Interviewer: How does a small helical protein grip a surface made largely of loops, where greasy side chains lie among polar and charged ones? That is the problem posed by the OB-fold nucleic acid binding domain-containing protein from a Dehalococcoidia bacterium.

The target sequence: MNSKLAQFFLVFFLGLSTGADAHHSFSANYQLDQLVEMEGRVSSFVWRNPHCFLYMEVMTDDGEQVTWMLELLNTILATNVGWTANTFSVGDVLEFSGNPARTGAKRLRTTRIYRLADGFSYDITNRGLGGPNQTIGTQGL

The starting binder: MPSNEELVLAMADMADLLYFEVESEEEFERELEEFLEENGLSPDSPIGKAASTFVRTMAKAYFDDEEIDVDELYEAFERVASQ

Predicted structure:
């Protein structure tokens, strides 16, 4: 009963689920009850369908530079809140937070972004879904 | 009844939630069924099937880390929703 359930979960769009490892790798990627906060510089902003990524260079307390991959909104939601492929530029200094990966990989489910230089802000709870709590990213204007 | 634009945004958000928060196939199917009901969509109707296909296709791309053409996906949904 060990590996088949996980594998089958990875292919659940095909109708049947009996794989053992797919569920763990697939659905437990982030620790949703944990939040980390960091600051870094944008090394790349990837506007891809279905979703966007930011690659952030973060300086550790030991003086080492590490790359964090920030998983962001899909392009439909991102467009709805006014983002474009130019919303973040290489070299931008961002404060950000997110839920860390269960595997220990330097990867976040991004929950907040703030850019002091122009006051841009983003919060995952305000994704432009037509509700009363909508908040969109600002451009500092 | 949500507009087609509102429904597409809700479907995109549901695909994200399924990717980030769901931990089993049973939970995935339950959440998708509830999503359809909350939006007034019968799972057996043409528009309910189109919405389910949209959400499943997007979520699968997330799980497989595969690029998809969201414009084609949107257009496929709109063809059904406009009938």

Designer: It has to cover the greasy patches without stranding polar groups. All structures and binding effects here are computed, not measured.

Interviewer: Each variant edits the running best binder. Does proline in place of Phe20, with glutamine in place of Glu21, hurt binding?

Designer: Yes, severely, and no reliable complex is predicted. In the first helix, Phe20 lay against the target's Tyr30, Glu71 and Arg109, while Glu21 paired with Arg109. Losing both ring and charge probably undoes that anchor, and proline may distort the helix.

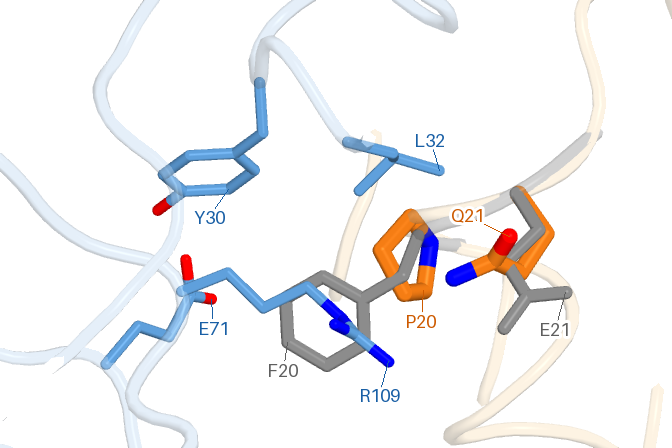
Pro20 and Gln21 overlaid on the earlier pose near the target's Tyr30, Glu71 and Arg109, with old side chains gray, new ones orange and target residues blue. The close-ups each come from a single predicted structure, whose polar contacts are dashed; the text counts only contacts that most of the models share.

Interviewer: Is leucine in place of Phe28, with valine in place of Ile68, likely to hurt the interaction?

Designer: Yes, it likely does. Leu28 reaches the target's Phe26, but the shorter Val68 loses the target's Pro50. The binder shifts, and its Tyr62 loses a hydrogen bond to Asn74.

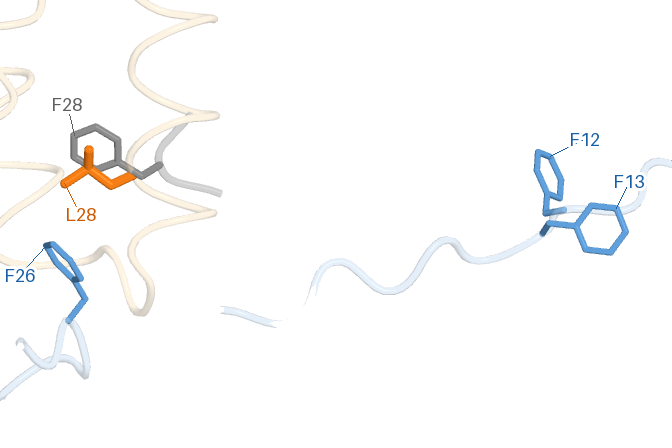
Leucine in place of Phe28, near the target's Phe26.

Interviewer: Do histidine in place of Glu23 and glutamine in place of Glu25 strengthen binding?

Designer: No, predicted binding is far weaker, with no dependable placement. Glu23 only grazed the target and Glu25 had no lasting contact, so contacts don't explain it.

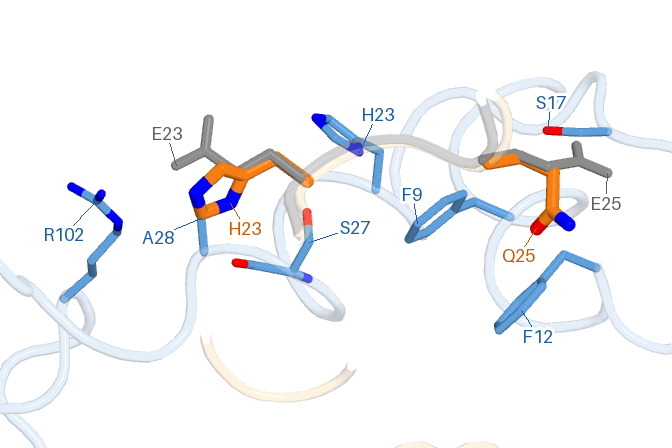
His23 and Gln25 overlaid on the earlier pose, near the target's Ser27 and Arg102.

Interviewer: Does phenylalanine in place of Tyr19, with asparagine in place of Glu23, hurt binding?

Designer: Yes, in the prediction. Phe19 meets the target's His51 and Asn23 its Ser27, but removing the hydroxyl forfeits hydrogen bonds to Glu71 and Arg107, a plausible cost.

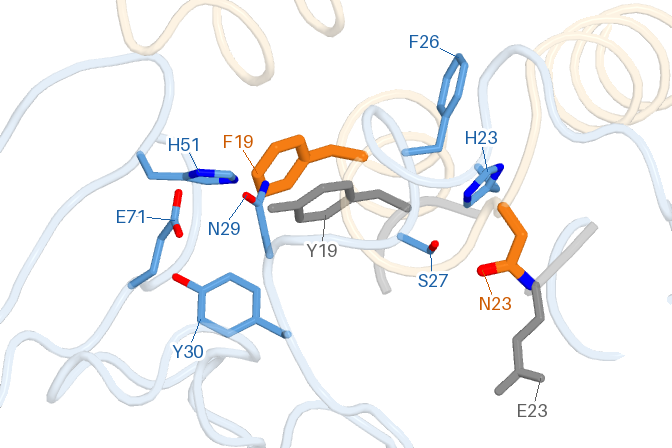
Phe19 and Asn23 with the target's Ser27, His51 and Glu71.

Interviewer: Are tyrosine in place of Leu9 and isoleucine in place of Phe63 likely to hurt?

Designer: Yes, weaker binding is expected. Tyr9 keeps the target's Asn80, and Ile63 keeps its Phe26 and adds His24. The contacts offer no clear cause.

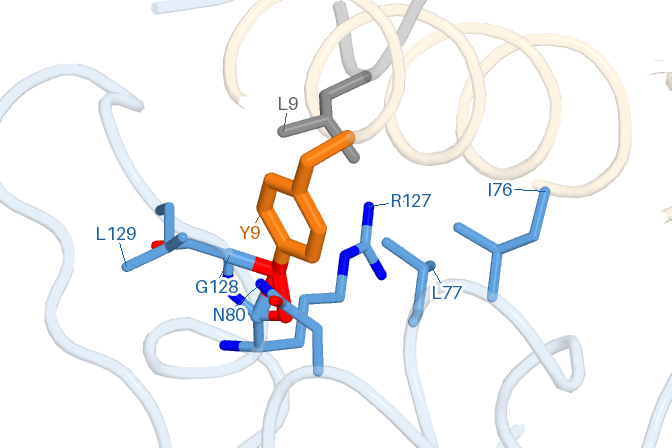
Tyrosine in place of Leu9, near the target's Asn80.

Interviewer: Does leucine in place of Val8, with tyrosine in place of both Leu17 and Phe28, strengthen binding?

Designer: Yes, predicted binding improves, and this becomes the running best. The longer Leu8 settles against the target's Ile76, which valine only brushed. Tyr28, in the second helix, reaches the target's Phe26, while Tyr17 has no steady partner. Better hydrophobic coverage may be the reason, though no single edit can claim it.

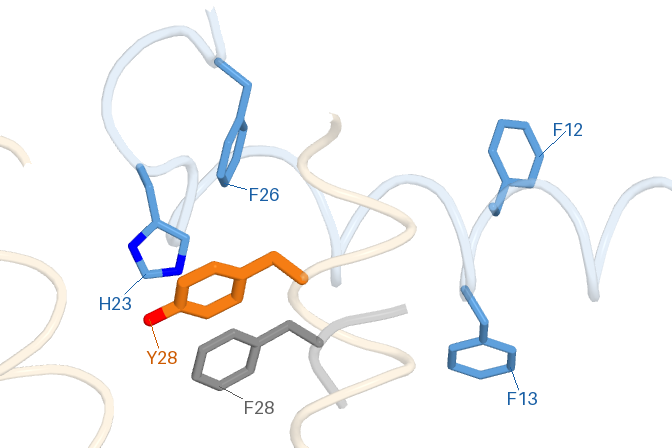
Tyrosine in place of Phe28, near the target's Phe26.

Interviewer: Does phenylalanine in place of Tyr28, with alanine in place of Phe63, hurt binding?

Designer: Yes, it is predicted to. Both old rings touched the target's Phe26 and neither replacement does. Uncovering that aromatic side chain probably costs binding.

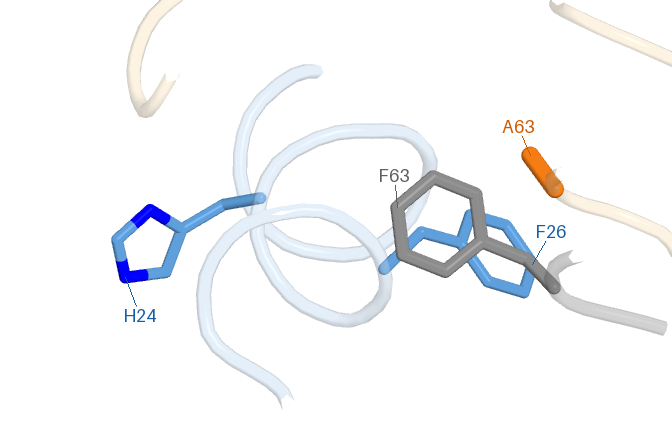
Alanine in place of Phe63, near the target's His24 and Phe26.

Interviewer: Are lysine in place of Glu5 and leucine in place of Met58 likely to hurt?

Designer: No, they should actually help, and both are carried forward. In the third helix, Met58 touched the target's Asn74 and Ile76, whereas Leu58 rests against Pro50. Branched leucine may suit that nonpolar ring, but Lys5 could contribute despite lacking a steady contact.

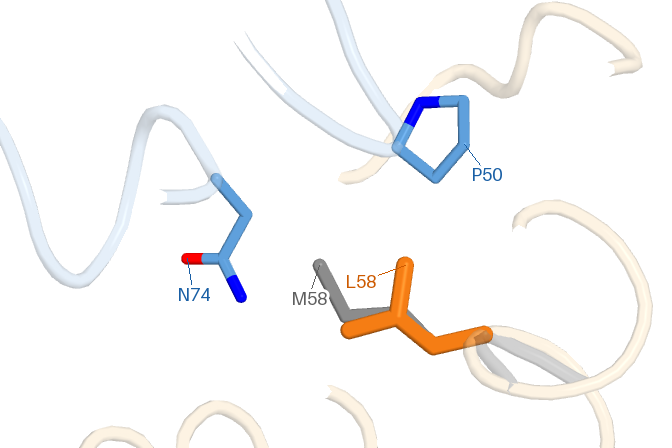
Leucine in place of Met58 near the target's Pro50 and Asn74, with the old binder overlaid on the new pose.

Interviewer: Do isoleucine in place of Leu9 and serine in place of Glu29 strengthen binding?

Designer: No, predicted binding stays about the same, so neither is kept. Ile9 retains the target's Asn80 and adds Leu129, a mild swap between greasy side chains. Position 29 stays out of contact.

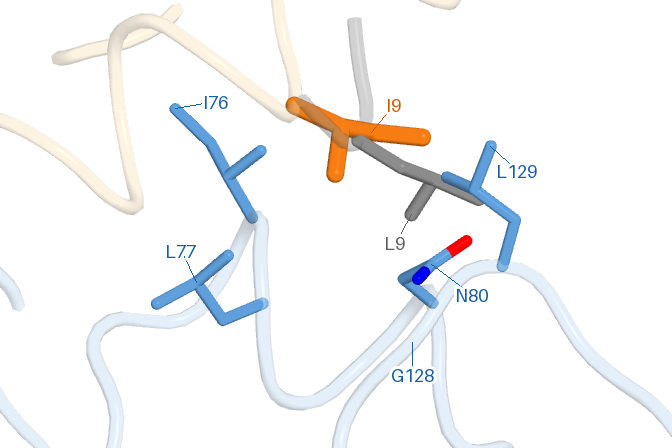
Isoleucine in place of Leu9, near the target's Asn80 and Leu129.

Interviewer: Does arginine in place of Phe63, with aspartate in place of Glu67, hurt binding?

Designer: Yes, the predicted loss is large. Arg63 trades the target's Phe26 for a hydrogen bond to its Ser25 backbone, probably a poor exchange at a greasy patch. Asp67 remains peripheral, and the binder's Tyr62 and Ile68 lose hydrogen bonds to the backbone of Pro50 and Asn49.

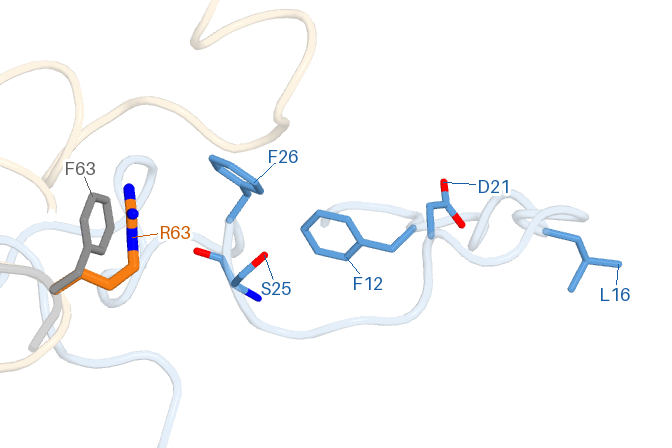
Arginine in place of Phe63, near the target's Ser25 and Phe26.

Interviewer: Is tyrosine in place of both Glu21 and Ala61, with phenylalanine in place of Tyr62, likely to hurt?

Designer: Yes, it likely is. Tyr21 hydrogen-bonds to the target's Arg109 but cannot form the salt bridge. Tyr61 loses the target's Pro50, and Phe62, lacking a hydroxyl, gives up bonds to Pro50's backbone and Asn74. Any of these could matter.

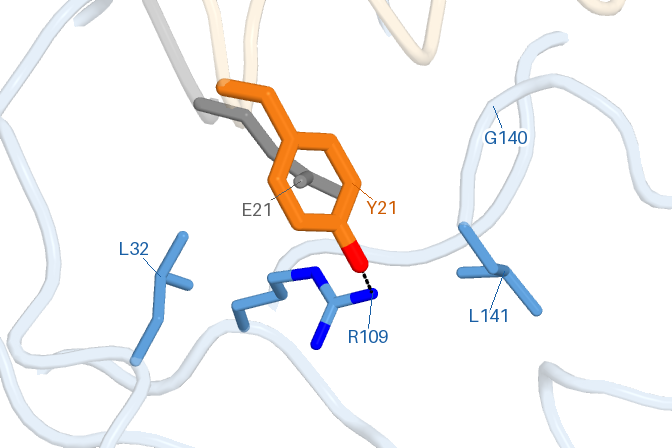
Tyrosine in place of Glu21, near the target's Leu32, Arg109 and Leu141.

Interviewer: Do tyrosine in place of Arg56 and serine in place of Glu67 strengthen binding?

Designer: No, modelled binding gets much weaker. Tyr56 finds the target's Phe12, and Ser67 only skims its Asn49. The binder shifts, losing Asp16's salt bridge to Arg127 and Tyr62's bond to Pro50, which may outweigh the new contact.

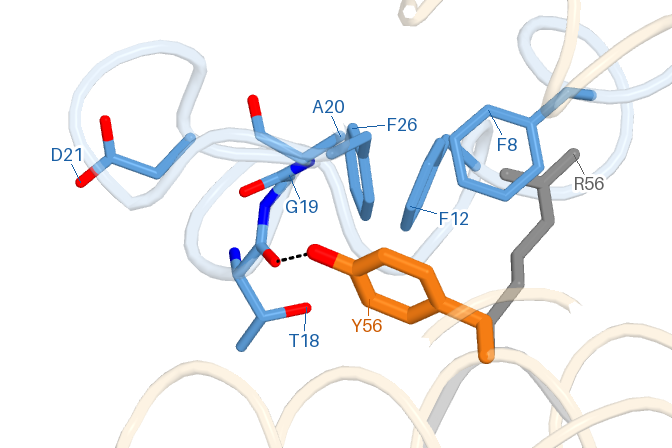
Tyrosine in place of Arg56 near the target's Phe12, with the old binder overlaid on the new pose.

Interviewer: Does threonine in place of Ala61, with isoleucine in place of Phe63, hurt binding?

Designer: Yes, by prediction. Thr61 leaves the target's Pro50 and Ile63 leaves its Phe26 as the binder moves. Position 61 may have little room for more than a methyl group.

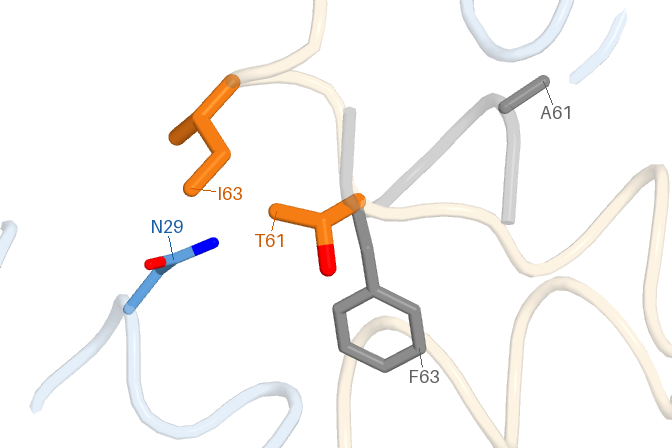
Thr61 and Ile63 with the target's Asn29, the old binder overlaid on the new pose.

Interviewer: Are tyrosine in place of Phe20 and glycine in place of Glu25 likely to hurt?

Designer: No, they should help, giving a new running best. Tyr20 keeps ring contact with the target's Tyr30 and Arg109 and hydrogen-bonds to Glu71, which the binder's Tyr19 releases. A hydroxyl plausibly suits that carboxylate, although Gly25, lightly touching the target's Ala20 and Phe26, may share the credit.

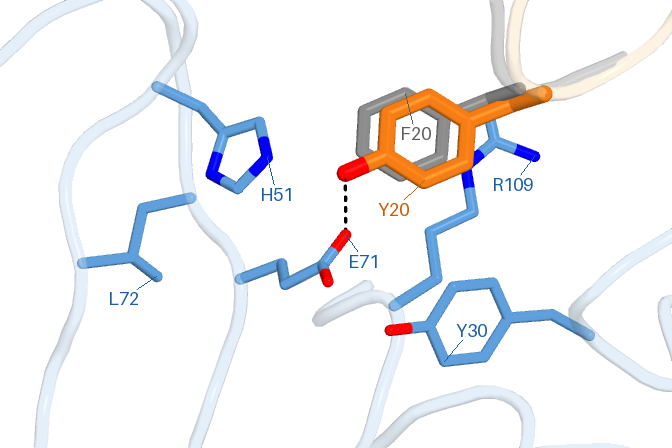
Tyrosine in place of Phe20, among the target's Tyr30, Glu71 and Arg109.

Interviewer: Do isoleucine in place of Lys5, tyrosine in place of Leu9 and valine in place of Asp16 strengthen binding?

Designer: No, it is predicted to fall sharply. Ile5 has no steady contact, and Tyr9 keeps leucine's partners. Val16 touches the target's Leu77 and Arg127 but cannot balance the arginine's charge as aspartate did. The binder's Ala12 also loses its backbone bond to Asn74.

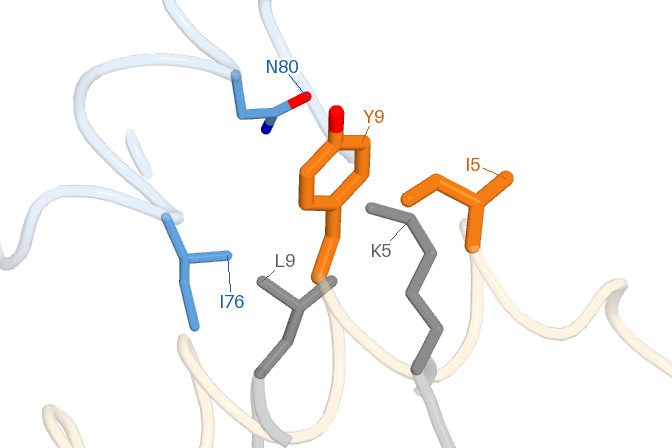
Tyr9 and Ile5 near the target's Ile76 and Asn80.

Interviewer: Does glutamine in place of Glu29, with methionine in place of Phe63, hurt binding?

Designer: No, predicted binding is essentially unchanged, and the running best stands. Gln29 stays off the target. Met63 loses the target's His24 but still covers Phe26, perhaps because it is long, flexible and nonpolar.

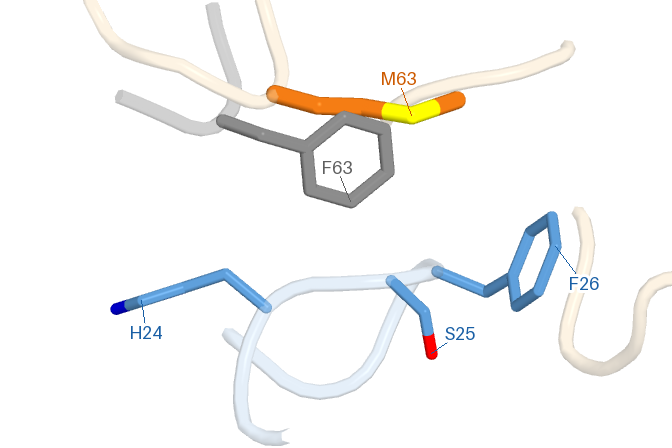
Methionine in place of Phe63, near the target's His24 and Phe26.

Interviewer: Which design is best overall?

Designer: The one carrying Lys5, Leu8, Tyr17, Tyr20, Gly25, Tyr28 and Leu58. It is predicted to bind far better than the start, with a confidently modelled interface.

Its sequence: MPSNKELLLAMADMADYLYYEVESGEEYERELEEFLEENGLSPDSPIGKAASTFVRTLAKAYFDDEEIDVDELYEAFERVASQ

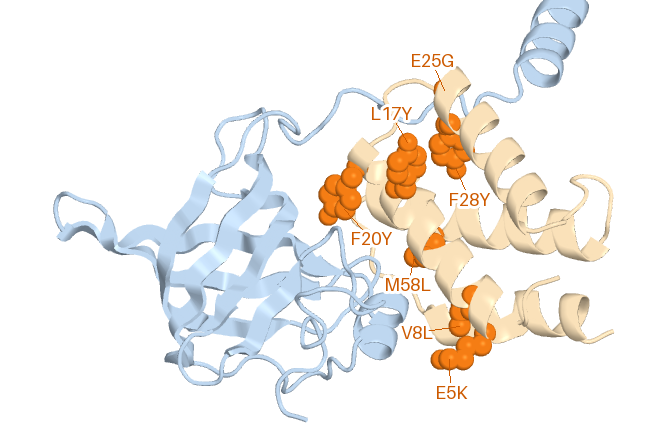
The final complex, target pale blue and binder pale orange, with side chains that differ from the start as orange spheres.

Interviewer: What does this target want from a binder?

Designer: The predictions favor nonpolar cover for its greasy patches: Leu8 and Leu9 against the target's Ile76, Leu58 and a small Ala61 against its Pro50, and Tyr28 with phenylalanine or methionine at 63 against its Phe26. They favor acids at binder positions 13, 16 and 21, facing Arg127 and Arg109. Tyrosines at 19, 20 and 62 supply hydrogen bonds, to Asn29, to Glu71, and to Pro50 and Asn74 respectively, while Ile68 holds the target's Asn49 loop.

Since edits came in groups, individual blame is uncertain. Still, the predictions argue against proline at 20, tyrosine at 9, a small, branched or charged residue at 63, and new contacts bought at the cost of existing salt bridges and hydrogen bonds.